The binder covers a largely helical surface of its target, where exposed hydrophobic side chains lie among charged and polar ones, with loops at the margins. The target is a DUF4258 domain-containing protein from Bacteroidota, possibly represented here by a single domain, and the binder is a 119-residue nanobody.

Target sequence: MTFLKRLKFYGFGFGLGLMIVYALFGTRSCVTPNEQKMQELVFQQFQLSEKAKCKLICLRKNEQLLKIELRHFEVNYDVSDVHKKPCGEYFIQPKKEFTSSYNYKLVMRDCDTITRIDDISITSSTTCTCQ

Starting nanobody: QVQLVESGGGLVQAGGSLRLSCAASGITIINYFVGWYRQAPGKERELVAGIFVRDGSTYYADSVKGRFTISRDNAKNTVYLQMNSLKPEDTAVYYCAALGPNFSTDDYWGQGTQVTVSS

All structures and binding outcomes here come from computation, and none is measured. Numbering is sequential along each chain and follows no antibody scheme. Each step makes one or more swaps in the parent, the best binder so far.

## Step 1: position 100

The swap p.Gly100Val adds a side chain in CDR3, where the glycine backbone hydrogen-bonds to target Arg71. The prediction is that binding is up, and the variant becomes the parent.

Val100 keeps that bond. Binder Asp107 gains a salt bridge to Arg71, while binder Leu99 loses its packing against the arginine and Asp106 its backbone bond to it. Valine may help by restricting the loop's flexibility.

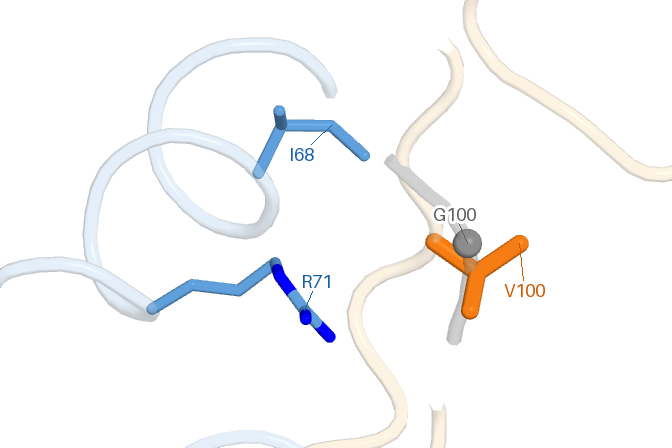
Close-up of p.Gly100Val with target Ile68 and Arg71, showing the old residue in gray, the new in orange and the target's in blue. These views use one predicted model apiece and draw its polar contacts as dashes; the description keeps to bonds found in a majority of the models.

## Step 2: position 33

In CDR1, p.Phe33Tyr adds a hydroxyl to a ring that rests against target Leu65 and Ile68. As a result, predicted affinity is gained, and Tyr33 is carried forward.

The ring keeps the same partners. In the binder's framework, Tyr37, Glu44 and the Leu47 backbone gain hydrogen bonds to target Tyr102, Thr99 and Ser101, respectively. Binder Glu44 stops packing against target Ser100, and binder Asp62 loses its salt bridge to target Arg60. The benefit may come from a small shift in how the nanobody sits.

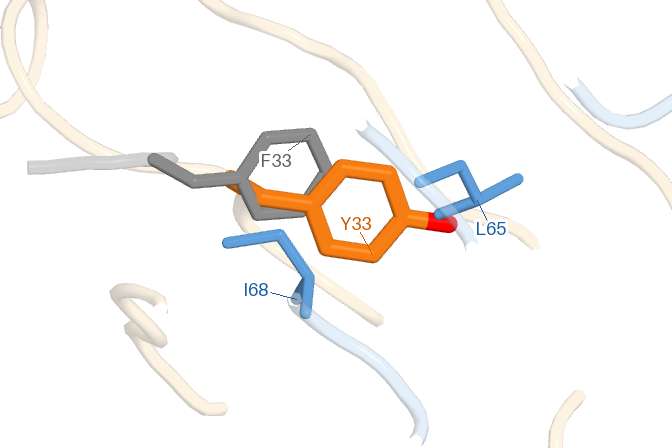
Close-up of p.Phe33Tyr with target Leu65 and Ile68.

## Step 3: position 33

The swap p.Tyr33Val replaces the ring on target Leu65 and Ile68 with a short, branched side chain. After it, the binder is expected to show a large loss in affinity, so Tyr33 stays.

The variant has no reliable placement on the target. Valine is hydrophobic but probably too short to cover the patch that phenylalanine and tyrosine both reach.

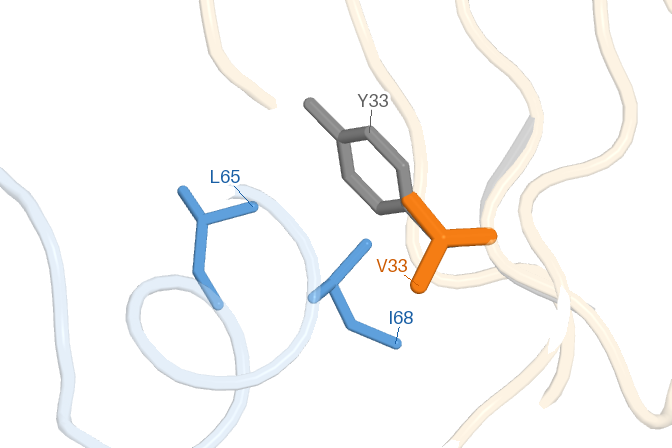
The p.Tyr33Val variant laid onto the parent's pose, with target Leu65 and Ile68.

## Step 4: position 59

In CDR2, p.Tyr59Glu puts an acid in place of a ring lying against target Lys61 and Leu65. The modelled complex binds far less tightly than the parent's, and the swap is dropped.

No dependable binding geometry emerges. Although glutamate could in principle pair with the lysine, the position appears to need a broad surface against Leu65, where burying a charge would be costly.

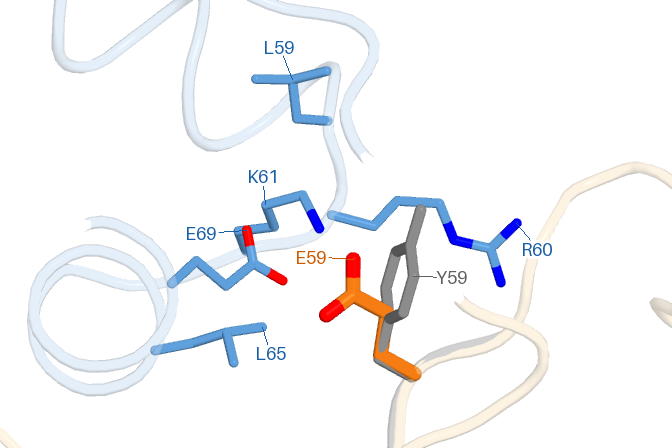
The p.Tyr59Glu variant laid onto the parent's pose, with target Leu59, Arg60, Lys61, Leu65 and Glu69.

## Step 5: positions 52, 102 and 106

This step combines p.Phe52Trp, p.Asn102Ser and p.Asp106Leu. In the parent, Phe52 contacts target Gln64, Leu65 and Ile68, the Asn102 backbone bonds to target Arg71, and Asp106 grazes that arginine. With these swaps in the binder, predicted affinity falls sharply, and the parent stands.

The placement is too uncertain to assign contacts. Tryptophan may crowd the space that phenylalanine fills, but either CDR3 swap could also disturb its loop.

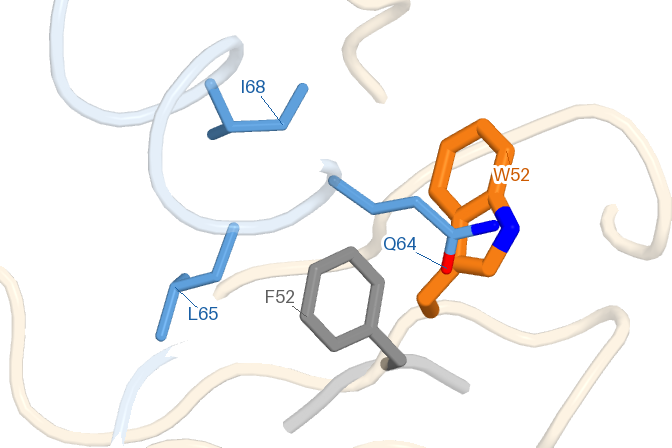
Close-up of p.Phe52Trp with target Gln64, Leu65 and Ile68.

## Step 6: positions 52, 59 and 101

The swaps are p.Phe52Gln, p.Tyr59Met and p.Pro101Asp. Binder Phe52 lies on target Gln64, Leu65 and Ile68, Tyr59 on target Lys61 and Leu65, and Pro101 on target Lys67 and Ile68. The computed call is that binding is far down, and none is kept.

The variant finds no well-defined position. Removing the aromatic rings and placing a charge near Ile68 plausibly weakens hydrophobic packing, though the individual effects cannot be separated.

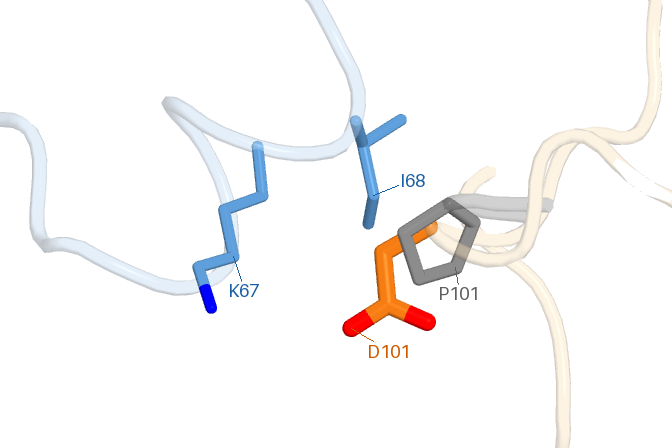
Close-up of p.Pro101Asp with target Lys67 and Ile68.

## Step 7: position 107

The swap p.Asp107Glu lengthens a CDR3 acid that forms a salt bridge with target Arg71 and a hydrogen bond with target His72. The result is a large gain in predicted affinity, and the variant becomes the parent.

Glu107 makes the same interactions, and binder Leu99 regains its packing against Arg71. The extra methylene may let the carboxylate reach its partners with less strain, but the contacts alone do not explain so large a gain.

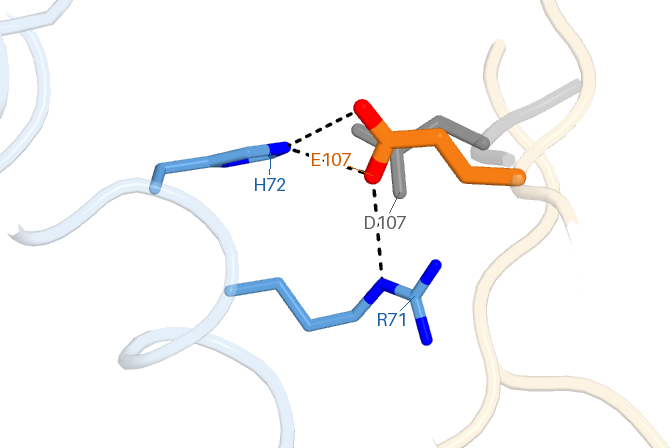
Close-up of p.Asp107Glu with target Arg71 and His72.

## Step 8: positions 52, 59 and 103

Here p.Phe52Tyr accompanies p.Tyr59Arg and p.Phe103Gly. Binder Phe52 covers target Gln64, Leu65 and Ile68, while Tyr59 touches Leu65 and now hydrogen-bonds to target Asn62. Binder Phe103 sits among target Met38, Gln39, Val42, Leu70 and Arg71. After these swaps, the binder is predicted to lose much of its affinity, so the parent is retained.

No trustworthy complex is obtained. Glycine would leave the pocket around residue 103 empty, and arginine would add positive charge near target Arg60 and Lys61. Either could contribute, as could the new hydroxyl at 52.

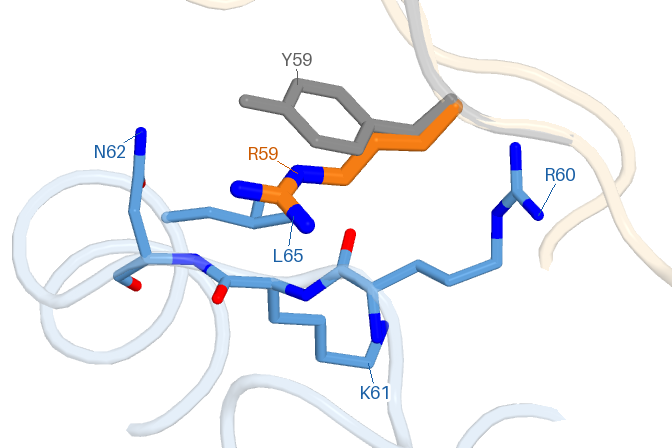
Close-up of p.Tyr59Arg, with the variant laid onto the parent's pose beside target Arg60, Lys61, Asn62 and Leu65.

## Step 9: positions 102, 103 and 107

The swaps p.Asn102Gly, p.Phe103Arg and p.Glu107Asp all alter partners of target Arg71. Binder Asn102 bonds to it through the backbone, Phe103 fills the adjoining pocket, and Glu107 pairs with it while bonding to target His72. The resulting complex is predicted to be far less tight than the parent's, and the swaps are discarded.

The binding mode is unresolved. Asp107 presumably gives back the gain of step 7, yet earlier parents dock with it. Arginine in a largely hydrophobic pocket beside Arg71, or a loop loosened by glycine, probably adds to the loss.

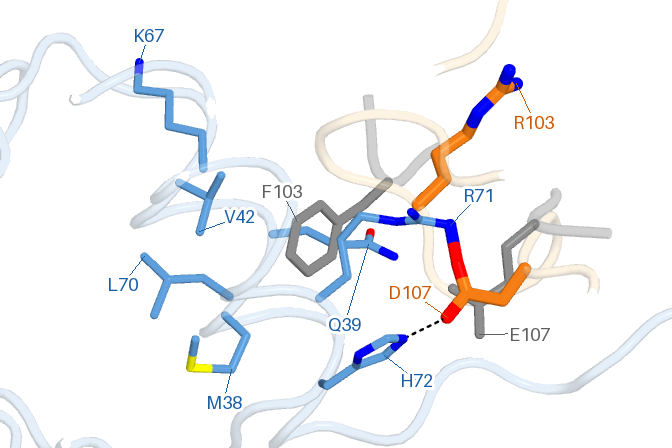
Close-up of p.Phe103Arg and p.Glu107Asp with target Met38, Gln39, Val42, Lys67, Leu70, Arg71 and His72.

## Step 10: position 104

The swap p.Ser104Asn enlarges a CDR3 residue that has no consistent target contact in the parent. With it in the binder, predicted affinity roughly holds, and the parent is unchanged.

Asn104 only brushes target Gln39. Either small polar side chain seems to suit this peripheral position.

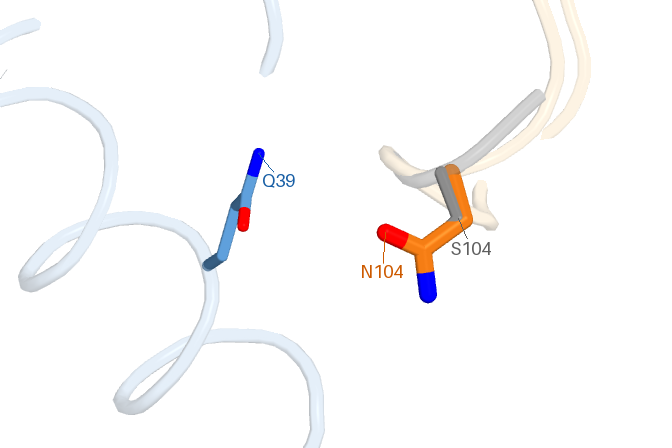
Close-up of p.Ser104Asn with target Gln39.

## Step 11: position 105

The swap p.Thr105Ala trims a residue whose backbone hydrogen-bonds to target Arg71. The prediction is that binding is essentially flat, and Thr105 stays.

Ala105 makes the same bond. Because the main chain supplies it, the threonine side chain appears to contribute little.

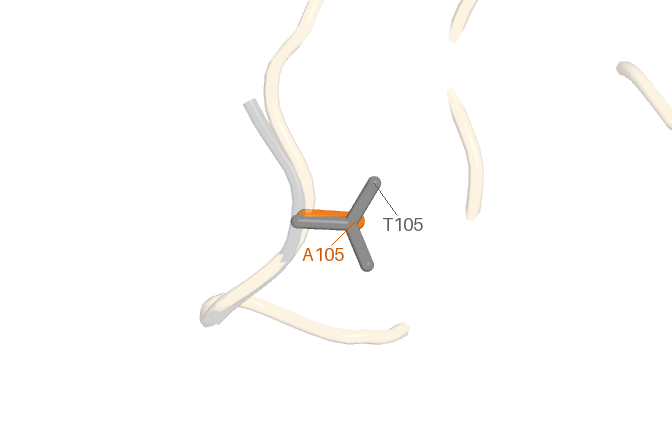
Close-up of p.Thr105Ala, with no target residue near enough to be drawn.

## Step 12: positions 103, 104 and 106

This step joins p.Phe103Trp, p.Ser104Asn and p.Asp106Pro. Binder Phe103 occupies the pocket of target Met38, Gln39, Val42, Leu70 and Arg71. Binder Ser104 has no regular partner, and Asp106 only skims Arg71. As a result of these swaps, modelled affinity is gained, and all three are carried forward.

Trp103 keeps the pocket contacts, reaches target Phe43 and hydrogen-bonds to the backbone of target Lys67. Asn104 lightly touches Phe43, and Pro106 remains at the fringe of Arg71. Binder Pro101 shifts from Lys67 to target Gln64, and binder Glu107 loses its salt bridge.

The indole's larger surface and its NH donor offer a plausible explanation, especially as p.Ser104Asn alone changes little. Proline may also stiffen the loop, however, so no single swap can be credited.

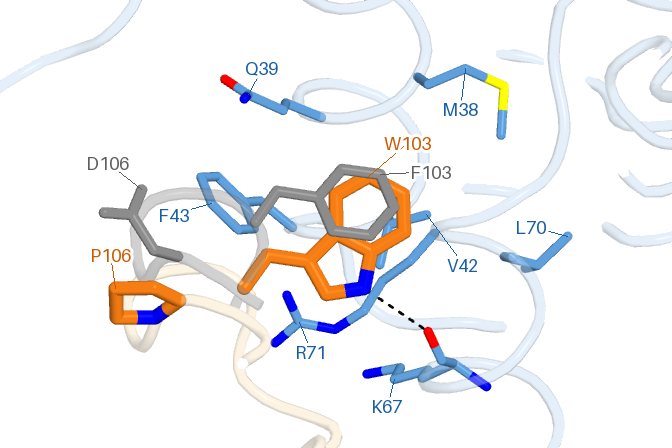
Close-up of p.Phe103Trp and p.Asp106Pro with target Met38, Gln39, Val42, Phe43, Lys67, Leu70 and Arg71.

## Step 13: positions 33, 59 and 101

The swaps are p.Tyr33Ser, p.Tyr59Arg and p.Pro101Val. In the parent, Tyr33 meets target Leu65 and Ile68, Tyr59 meets target Leu65, and Pro101 meets target Gln64 and Ile68. After the swaps, the binder shows a large computed loss in affinity, and the parent is kept.

The nanobody docks differently. Ser33 hydrogen-bonds to target Gln39 and touches Phe43, while Val101 grazes target Glu35 and Gln39. Arg59 forms salt bridges with target Glu40, Asp110 and Asp112 and bonds to Gln44, but lies near the like charge of target Lys37. These new polar contacts apparently cannot replace the packing over Leu65 and Ile68.

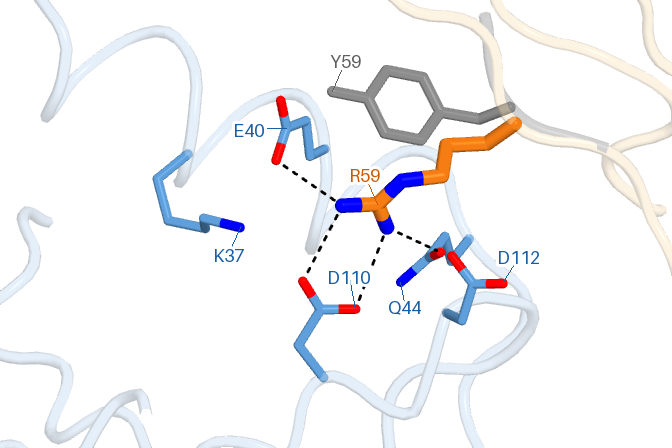
Close-up of p.Tyr59Arg, with the parent laid onto the new pose beside target Lys37, Glu40, Gln44, Asp110 and Asp112.

## Step 14: position 103

The swap p.Trp103Ser removes the indole that contacts target Met38, Gln39, Val42, Phe43, Leu70 and Arg71 and bonds to the Lys67 backbone. The variant is predicted to bind far less tightly than the parent, so Trp103 remains.

No convincing placement is found. Serine is probably too small and polar to fill the pocket, which agrees with the losses in the combinations carrying glycine or arginine here.

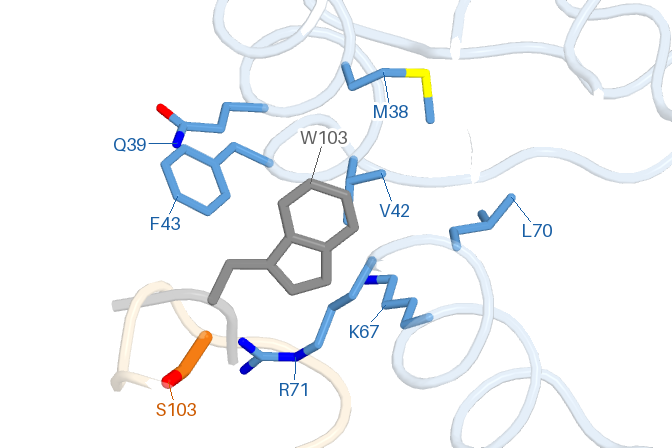
The p.Trp103Ser variant laid onto the parent's pose, with target Met38, Gln39, Val42, Phe43, Lys67, Leu70 and Arg71.

## Step 15: position 99

In CDR3, p.Leu99Asn substitutes an amide for a leucine resting on target Ile68. With this swap in the binder, expected affinity falls steeply, and Leu99 is retained.

The variant's position on the target is uncertain. Asparagine resembles leucine in shape, so the likely cause is its polarity against a side chain that offers no hydrogen bond.

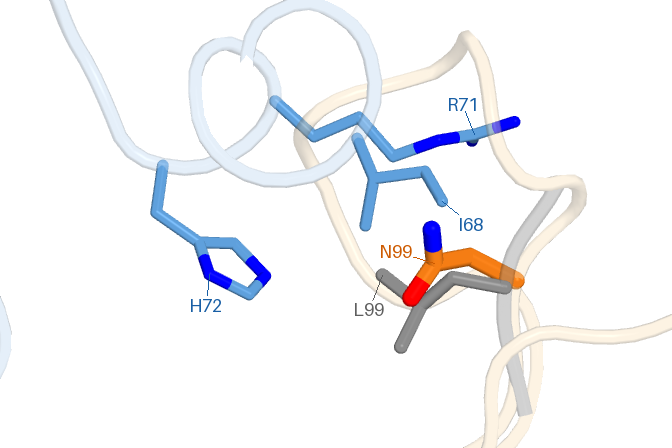
The p.Leu99Asn variant laid onto the parent's pose, with target Ile68, Arg71 and His72.

## The final design

The best design is the variant from step 12, carrying p.Phe33Tyr, p.Gly100Val, p.Phe103Trp, p.Ser104Asn, p.Asp106Pro and p.Asp107Glu. It is predicted to bind far better than the starting nanobody, with a confidently modelled interface.

Final nanobody: QVQLVESGGGLVQAGGSLRLSCAASGITIINYYVGWYRQAPGKERELVAGIFVRDGSTYYADSVKGRFTISRDNAKNTVYLQMNSLKPEDTAVYYCAALVPNWNTPEYWGQGTQVTVSS

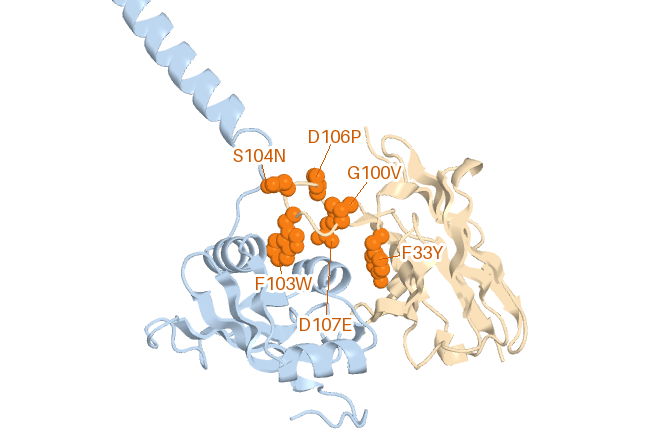
The whole final complex, with the target in pale blue, the binder in pale orange and the side chains that differ from the start as orange spheres.

## What the target wants from a binder

The predictions favor broad hydrophobic cover over target Leu65 and Ile68, supplied by binder Tyr33, Phe52, Tyr59, Leu99 and Pro101. Single swaps support aromatic rings at 33 and 59 and a nonpolar side chain at 99, whereas the evidence for 52 and 101 comes only from combinations. They also favor a large aromatic at binder position 103, tryptophan in the best design, in the pocket around target Met38, Val42 and Leu70.

Target Arg71 is held by the CDR3 backbone at 100, 102 and 105, with valine preferred to glycine at 100. At 107, glutamate is favored over aspartate, and it retains its bond to target His72. Binder framework residues Tyr37, Glu44, Arg45, Leu47 and Trp109 extend the interface across target Glu97 to Tyr102, though no swap tests them. Binder positions 104 and 105 tolerate the modest changes tried.

The predictions argue against shrinking the rings at 33 or 103, placing a charge at 59, or making 99 or 103 polar.